# Side-chain replacements in an antibody Fv directed at holo-[acyl-carrier-protein] synthase

The target was a clostridial holo-[acyl-carrier-protein] synthase, the enzyme that attaches phosphopantetheine to acyl carrier protein. Its site was largely helical, combining hydrophobic side chains with histidine and basic residues. All structures and effects on binding were computed rather than measured.

Target sequence: MIIGVGVDTVEISRIEQSIQIEHFIHSVFTEGEIKNEHGNRAEYYATRFACKEAVFKALNRKLDFRTIETLNHEDGSPYVVNRYDVKNILISITTEAGLATAFCVIEN

Starting Fv: VH: EVQLQESGPSLVKPSQTLSLTCSVTGVSIIFFDSNWIRKFPGNKFEYMGYIDHQGFLGYNPSLKSRISFTRDTSKNQFYLKLNSVTTEDTATYYCAIDTAAIWGAGTTVTVSS VL: DVVMTQSPVSLPVSLGDQASISCRSSQSLVDTDGDIDLHWFLQKPGQSPKLLIYKVSILDSGVPDRFSGSGSGTDFTFKISRVEAEDLGVYFCFQSYHDPSTFGGGTKLEIK

Predicted starting complex, target first:
Amino acid sequence: MIIGVGVDTVEISRIEQSIQIEHFIHSVFTEGEIKNEHGNRAEYYATRFACKEAVFKALNRKLDFRTIETLNHEDGSPYVVNRYDVKNILISITTEAGLATAFCVIEN
Amino acid sequence: EVQLQESGPSLVKPSQTLSLTCSVTGVSIIFFDSNWIRKFPGNKFEYMGYIDHQGFLGYNPSLKSRISFTRDTSKNQFYLKLNSVTTEDTATYYCAIDTAAIWGAGTTVTVSS
Amino acid sequence: DVVMTQSPVSLPVSLGDQASISCRSSQSLVDTDGDIDLHWFLQKPGQSPKLLIYKVSILDSGVPDRFSGSGSGTDFTFKISRVEAEDLGVYFCFQSYHDPSTFGGGTKLEIK
Repeated sequence: MIIGVGVDTVEISRIEQSIQIEHFIHSVFTEGEIKNEHGNRAEYYATRFACKEAVFKALNRKLDFRTIETLNHEDGSPYVVNRYDVKNILISITTEAGLATAFCVIEN
Repeated sequence: EVQLQESGPSLVKPSQTLSLTCSVTGVSIIFFDSNWIRKFPGNKFEYMGYIDHQGFLGYNPSLKSRISFTRDTSKNQFYLKLNSVTTEDTATYYCAIDTAAIWGAGTTVTVSS
Repeated sequence: DVVMTQSPVSLPVSLGDQASISCRSSQSLVDTDGDIDLHWFLQKPGQSPKLLIYKVSILDSGVPDRFSGSGSGTDFTFKISRVEAEDLGVYFCFQSYHDPSTFGGGTKLEIK
């Protein structure tokens, strides 16, 4: 049963300056997300920020950014590390026209 | 490079409302919590509270009845209002982001008749 | 509120000395994920505070490695291995785990 949905869009150019701040990177993103960095740097972190916001909206509660972690399977597909009392957290990510969008579905 | 700049009155009369603006350049405030901190004469800091990246507010309980924070993400600014000031509100006021990691230059506000 | 107690209040040194500053919190700063939200700032005269160390021991970008932090729970230590003239000022510990966040009373590092 779906118990929550969340969507968020991040303008990639707006995060470019923030990711130059080392404290920002370590305060927002998990060690795993930092080690998982690949591709265009601004695009990558924009997608992970969008994932955190989408998961936050789907769970509908105040969360620390570092408690939401999105990594990749071997086939390249994204997944959220499930540290919540729910059965499934499903995530989809896309980038287009300078935007990173994440969509989250919570199943219980 | 990131810059935060406080603006507002340097002198406020007792019982009035203190209004301050923090203008941020170099980054977008949508990615950070936004903080207000003050330093009293005698080198004592007080964390006044935050508005987080999601818009949730956390006020210091000692000020809760008198303060409000707002922001305007289109102007990349965030704001402090402190009602019913007394001489004990005389301090240097700082804005900050990223959980007090990056501070503005500070603005000294004197509350006096 | 969580009380942050720094000692000493004043720390006179000669250049090249080691300096050590203590910060004690009235409550544990360890969160449920094992993070410890204890940070160190330097404020030089006429300047705003600058972050030096966050989460006990992590140096902020551009901070020299002669600075270090350690500790756990309620007891924390900040050290400078060899004091330089640019290190003079007032050092503050800061906790950001318990609301409201609170600062220590400061330690003034000054030349003897």

Numbering ran sequentially along each chain. Binder residues are marked VH or VL, and unmarked residues belong to the target. Each round was compared with the baseline, the best design up to that point.

## 1. VH positions 31 and 56

Changing VH Phe31 to Trp and VH Phe56 to Leu sharply lowered predicted affinity. In CDR-H1, VH Phe31 had sat among Val10, Arg14, Ile15, Phe24 and Phe49, while VH Phe56 in CDR-H2 had met the target's Phe56 and Lys62. No reliable complex emerged. The indole may have crowded its pocket, or leucine may have covered too little surface.

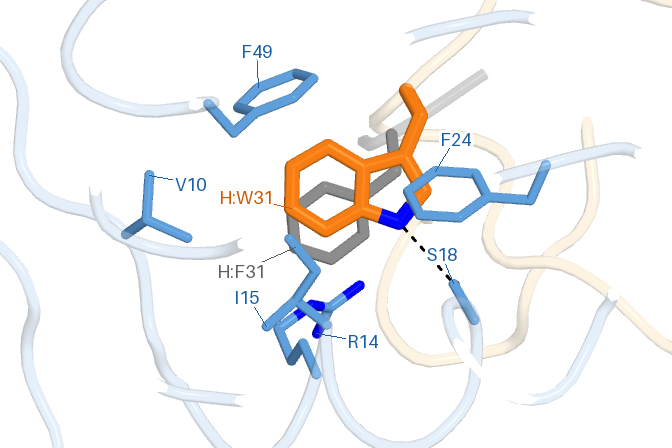
VH Phe31 to Trp near Val10, Arg14, Ile15, Phe24 and Phe49, with the old side chain gray, the new one orange and target residues blue. In every panel, a dashed line is a polar contact in that particular model; the discussion ignores those that don't recur across predictions.

## 2. VH position 32 and VL position 96

The replacements VH Phe32 to Leu and VL Ser96 to Asn were strongly disfavored by the calculation. VH Phe32 had rested against Ser18 and Phe24, whereas VL Ser96 in CDR-L3 had no consistent contact. The variant could not be placed with confidence, leaving the cause unresolved.

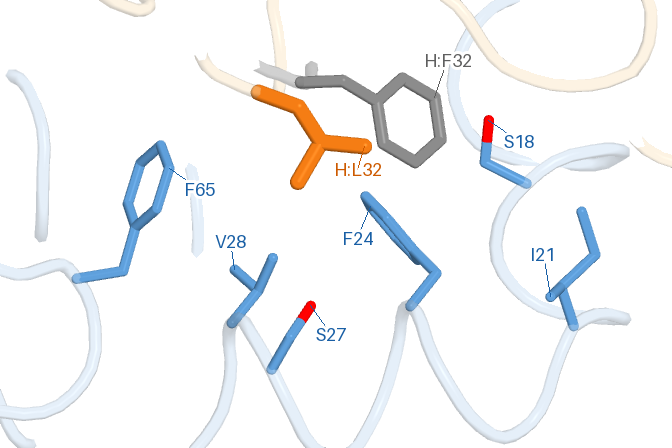
VH Phe32 to Leu beside Ser18, Ile21 and Phe24.

## 3. VH position 101 and VL position 37

Together, VH Ala101 to Ile and VL Asp37 to Tyr were predicted to diminish binding greatly. The CDR-H3 isoleucine still touched His23, and neither residue at VL 37 engaged the target steadily. However, VH Asp98 lost its hydrogen bond to the Phe24 backbone and VL Leu51 left His23, suggesting that added bulk had disturbed the fit.

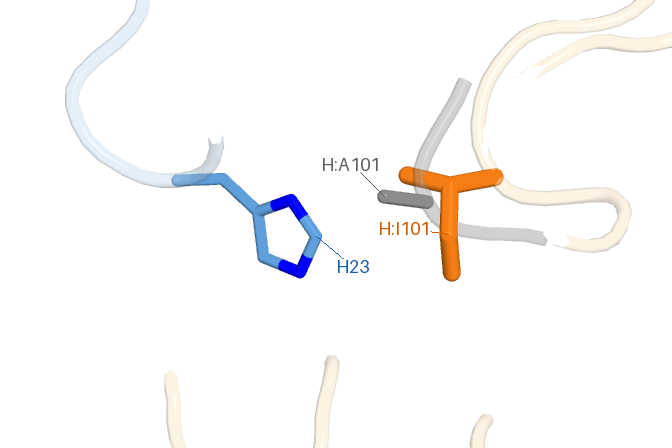
VH Ala101 to Ile beside His23.

## 4. VH position 30 and VL position 54

With VH Ile30 to Leu and VL Tyr54 to Val, predicted affinity fell steeply. VH Ile30 had lain against Arg14, and the framework residue VL Tyr54 against His23. The model gave no dependable binding arrangement. Removing the aromatic ring beside His23 was a plausible cause, though it was not tested alone here.

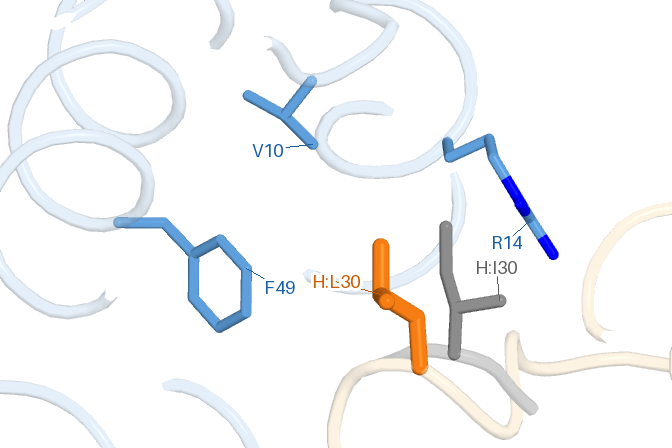
VH Ile30 to Leu near Val10, Arg14 and Phe49.

## 5. VH positions 31 and 102

Combining VH Phe31 to Val with VH Ile102 to Tyr was heavily disfavored by the calculation. Again the docking was uncertain. Valine may have underfilled the pocket between Val10 and Phe49, or tyrosine may have been too large where VH Ile102 had touched Ile21.

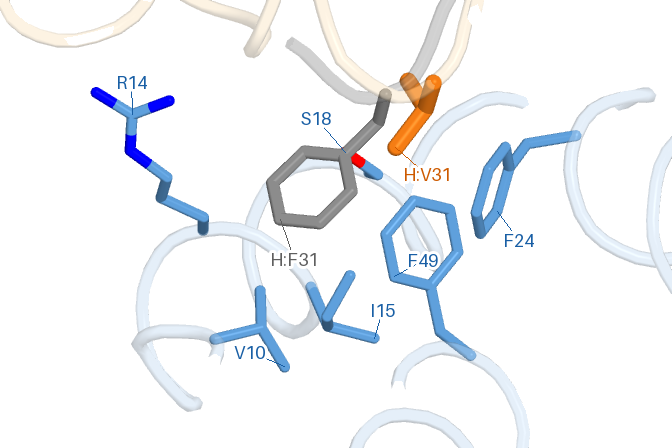
VH Phe31 to Val among Val10, Arg14, Ile15, Phe24 and Phe49.

## 6. VH position 30 and VL position 35

The pair VH Ile30 to Val and VL Asp35 to Phe was predicted to boost binding and became the baseline. Valine preserved the packing on Arg14. In CDR-L1, VL Phe35 packed against Arg66 in place of a salt bridge, which VL Asp37 now supplied. VH Asp98 gained contact with Phe24 but lost its hydrogen bond to Ser27. Giving Arg66 both an aromatic face and a counter-charge may have helped, although neither replacement was isolated.

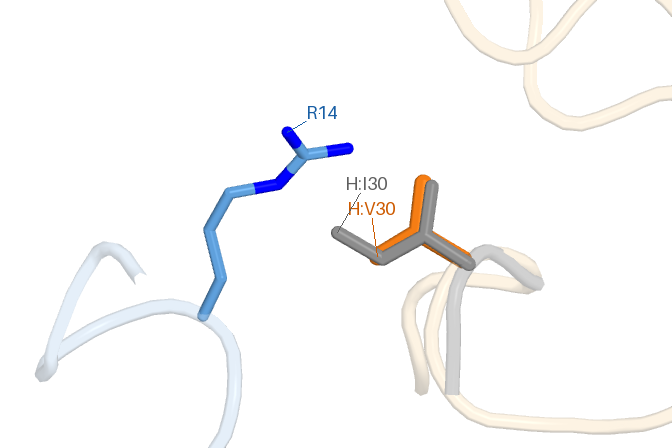
VH Ile30 to Val against Arg14.

## 7. VH position 98 and VL position 54

Predicted affinity dropped markedly after VH Asp98 to Glu and VL Tyr54 to Ala. In CDR-H3, the aspartate had hydrogen-bonded to His23 and the Phe24 backbone, but the longer glutamate engaged Ser27 instead. Alanine gave up the tyrosine's contacts with His23 and His26. More distant contacts with Arg14, Phe49 and Lys62 also lapsed, suggesting that the whole interface had shifted.

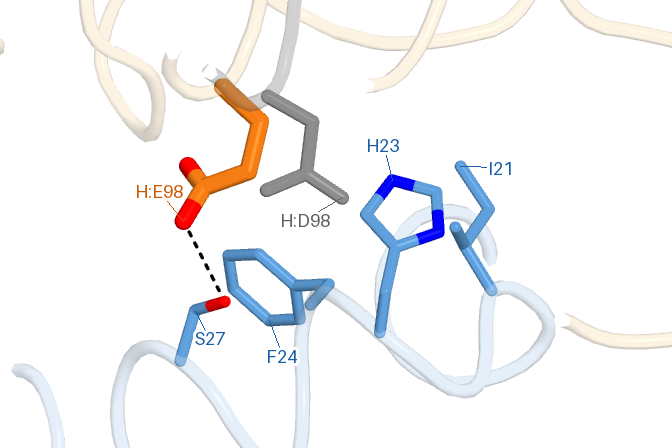
VH Asp98 to Glu near His23, Phe24 and Ser27.

## 8. VH position 30 and VL position 55

The calculation disfavored VH Val30 to Gln combined with VL Lys55 to Pro. Glutamine traded packing on Arg14 for a hydrogen bond. Proline in CDR-L2 removed a positive charge near Arg66, but also the lysine's hydrogen bond to the His26 backbone. VH Phe56 moved from the target's Phe56 to Lys62. Any electrostatic relief was apparently outweighed.

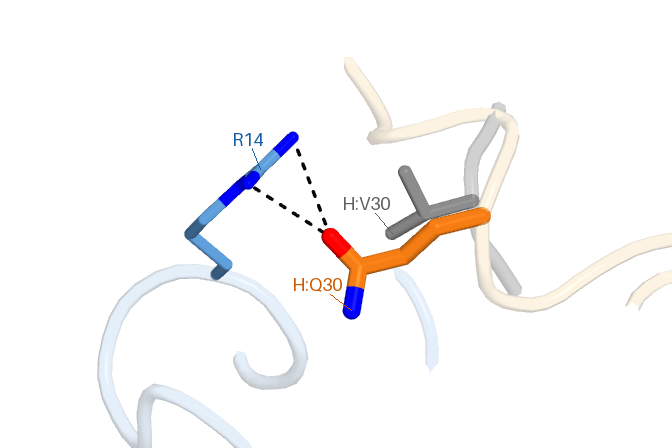
VH Val30 to Gln beside Arg14.

## 9. VH position 54

On its own, VH Gln54 to His raised predicted affinity, and it was carried forward. In the baseline, this CDR-H2 glutamine had hydrogen-bonded to Glu53 and packed against Phe56 and Phe65. Histidine kept those interactions and added packing on Glu53. VH Val2 also reached Ile21, while VH Tyr50 lost its hydrogen bond to Lys62. A flat ring that donates hydrogen bonds probably suited this mixed acidic and aromatic patch.

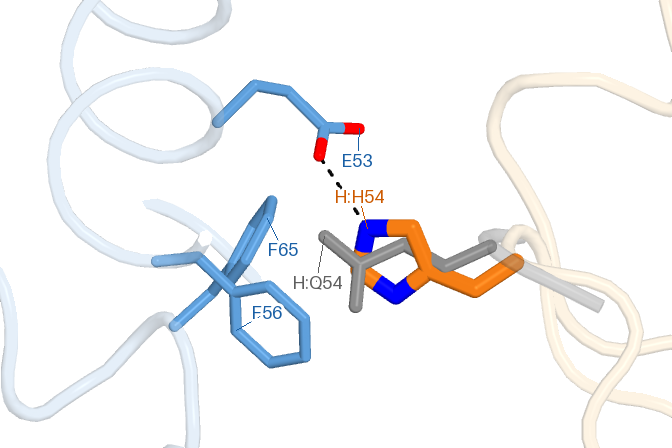
VH Gln54 to His among Glu53, Phe56 and Phe65.

## 10. VH position 98 and VL position 35

Introducing VH Asp98 to Asn and VL Phe35 to Trp was predicted to diminish binding severely. Asparagine hydrogen-bonded to His23 and Ser27 but no longer held Phe24, and VH Phe32 lost contact with Ile21. Tryptophan still lay against Arg66. As in round 7, losing the bond to the Phe24 backbone accompanied the decline, hinting that a short carboxylate mattered.

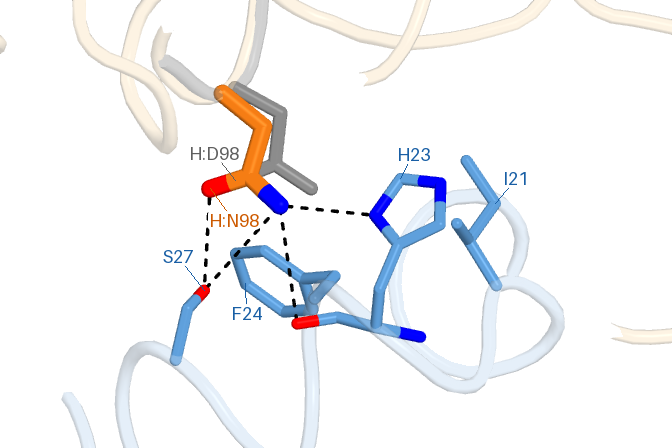
VH Asp98 to Asn near His23, Phe24 and Ser27.

## 11. VH position 101

The single replacement VH Ala101 to Val lowered predicted affinity. Valine remained against His23, but packing of VH Asp98 on Phe24 and of VH His53 on Phe49 disappeared. Taken with round 3, this suggested little room for a branched side chain here.

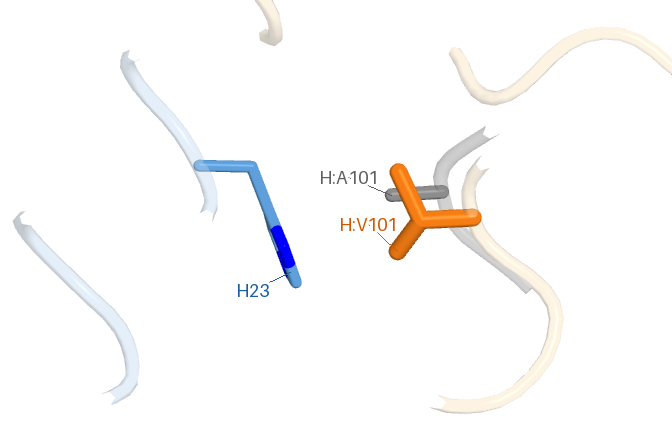
VH Ala101 to Val beside His23.

## 12. VL position 54

Tested alone, VL Tyr54 to Asp was disfavored by the calculation. Aspartate touched and hydrogen-bonded to His23 but did not reach His26. VL Lys55 exchanged its bond to the His26 backbone for one to Ser27, and VH His53 left Phe49. The new polar contacts, and added packing on Arg66 and Thr67, seemingly could not replace a ring spanning both histidines.

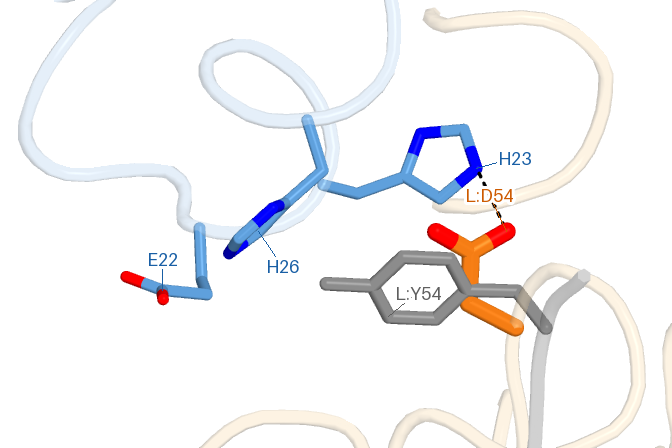
VL Tyr54 to Asp near Glu22, His23 and His26.

## 13. VL positions 33 and 54

Predicted affinity fell with VL Asp33 to Ser and VL Tyr54 to Trp. Serine lost a marginal CDR-L1 contact with Thr67, while tryptophan retained both His23 and His26. VH Asp98 gained a hydrogen bond to Ser27 and ceased packing on Phe24. These small shifts did not clearly explain the result.

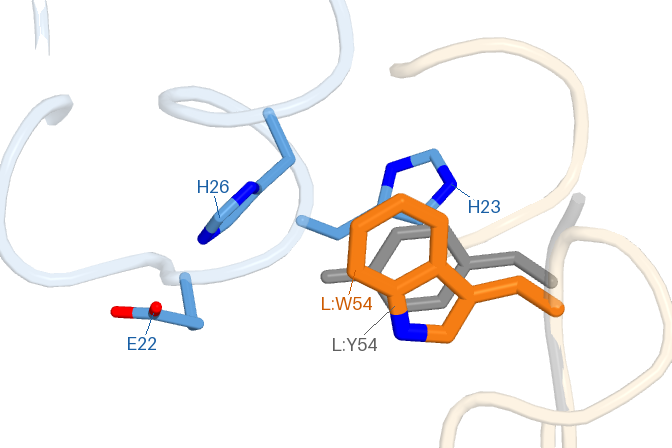
VL Tyr54 to Trp near Glu22, His23 and His26.

## 14. VH positions 31 and 32

Jointly, VH Phe31 to His and VH Phe32 to Leu were favored by the calculation and formed the new baseline. Histidine kept Val10, Arg14, Ile15 and Phe49 but released Phe24. Leucine retained Phe24 while leaving Ser18 and Ile21. Backbone hydrogen bonds appeared from VH Gly26 to Gln20, VH Ser28 to Gln17 and VH Asp98 to His23, so the smaller side chains may have let CDR-H1 settle closer. The same leucine had been part of the disfavored pair in round 2, so its effect may have depended on the accompanying changes.

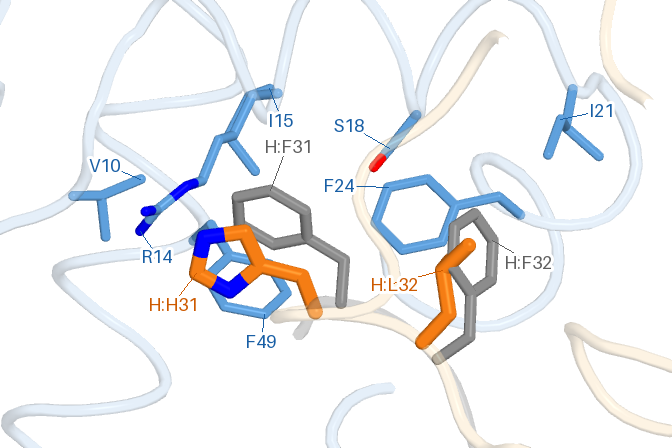
VH Phe31 to His and VH Phe32 to Leu near Val10, Arg14, Ile15, Phe24 and Phe49.

## 15. VH position 102

Replacing VH Ile102 with Leu left predicted affinity essentially unchanged, and isoleucine was retained. Both isomers packed against Ile21, suggesting that this contact was insensitive to where the side chain branched.

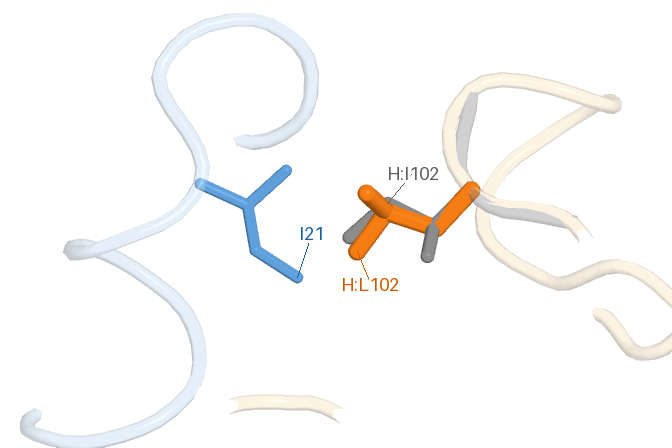
VH Ile102 to Leu against Ile21.

## The resulting design and the requirements of the site

The best design came from round 14 and carried VH Ile30 to Val, Phe31 to His, Phe32 to Leu and Gln54 to His, together with VL Asp35 to Phe. Its interface was confidently modelled, and its predicted affinity was far above that of the starting Fv.

Final Fv: VH: EVQLQESGPSLVKPSQTLSLTCSVTGVSIVHLDSNWIRKFPGNKFEYMGYIDHHGFLGYNPSLKSRISFTRDTSKNQFYLKLNSVTTEDTATYYCAIDTAAIWGAGTTVTVSS VL: DVVMTQSPVSLPVSLGDQASISCRSSQSLVDTDGFIDLHWFLQKPGQSPKLLIYKVSILDSGVPDRFSGSGSGTDFTFKISRVEAEDLGVYFCFQSYHDPSTFGGGTKLEIK

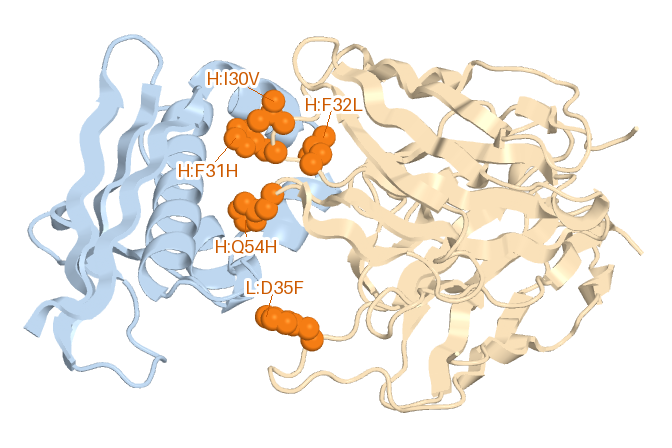
The final complex, with the target pale blue, the binder pale orange and side chains differing from the start as orange spheres.

Around Arg14 and Phe49, the predictions favored a modest ring at VH 31, flanked by compact aliphatic residues at VH 30 and 32, although these were only tested in pairs. The clearest single gain came from histidine at VH 54, which could both hydrogen-bond to Glu53 and pack against Phe56 and Phe65. Around His23, the preferred set was aspartate at VH 98, alanine at VH 101 and tyrosine at VL 54, with isoleucine or leucine at VH 102 covering Ile21. Arg66 was best served by phenylalanine at VL 35 alongside aspartate at VL 37.

The predictions argued against enlarging VH 101 or exchanging the VL 54 ring for a short side chain. On evidence from paired replacements, they also discouraged lengthening or neutralizing VH Asp98 and placing tryptophan or valine at VH 31. New hydrogen bonds were generally not enough to raise predicted affinity when the contacts with Phe24 or His26 were given up on the His23 side of the interface.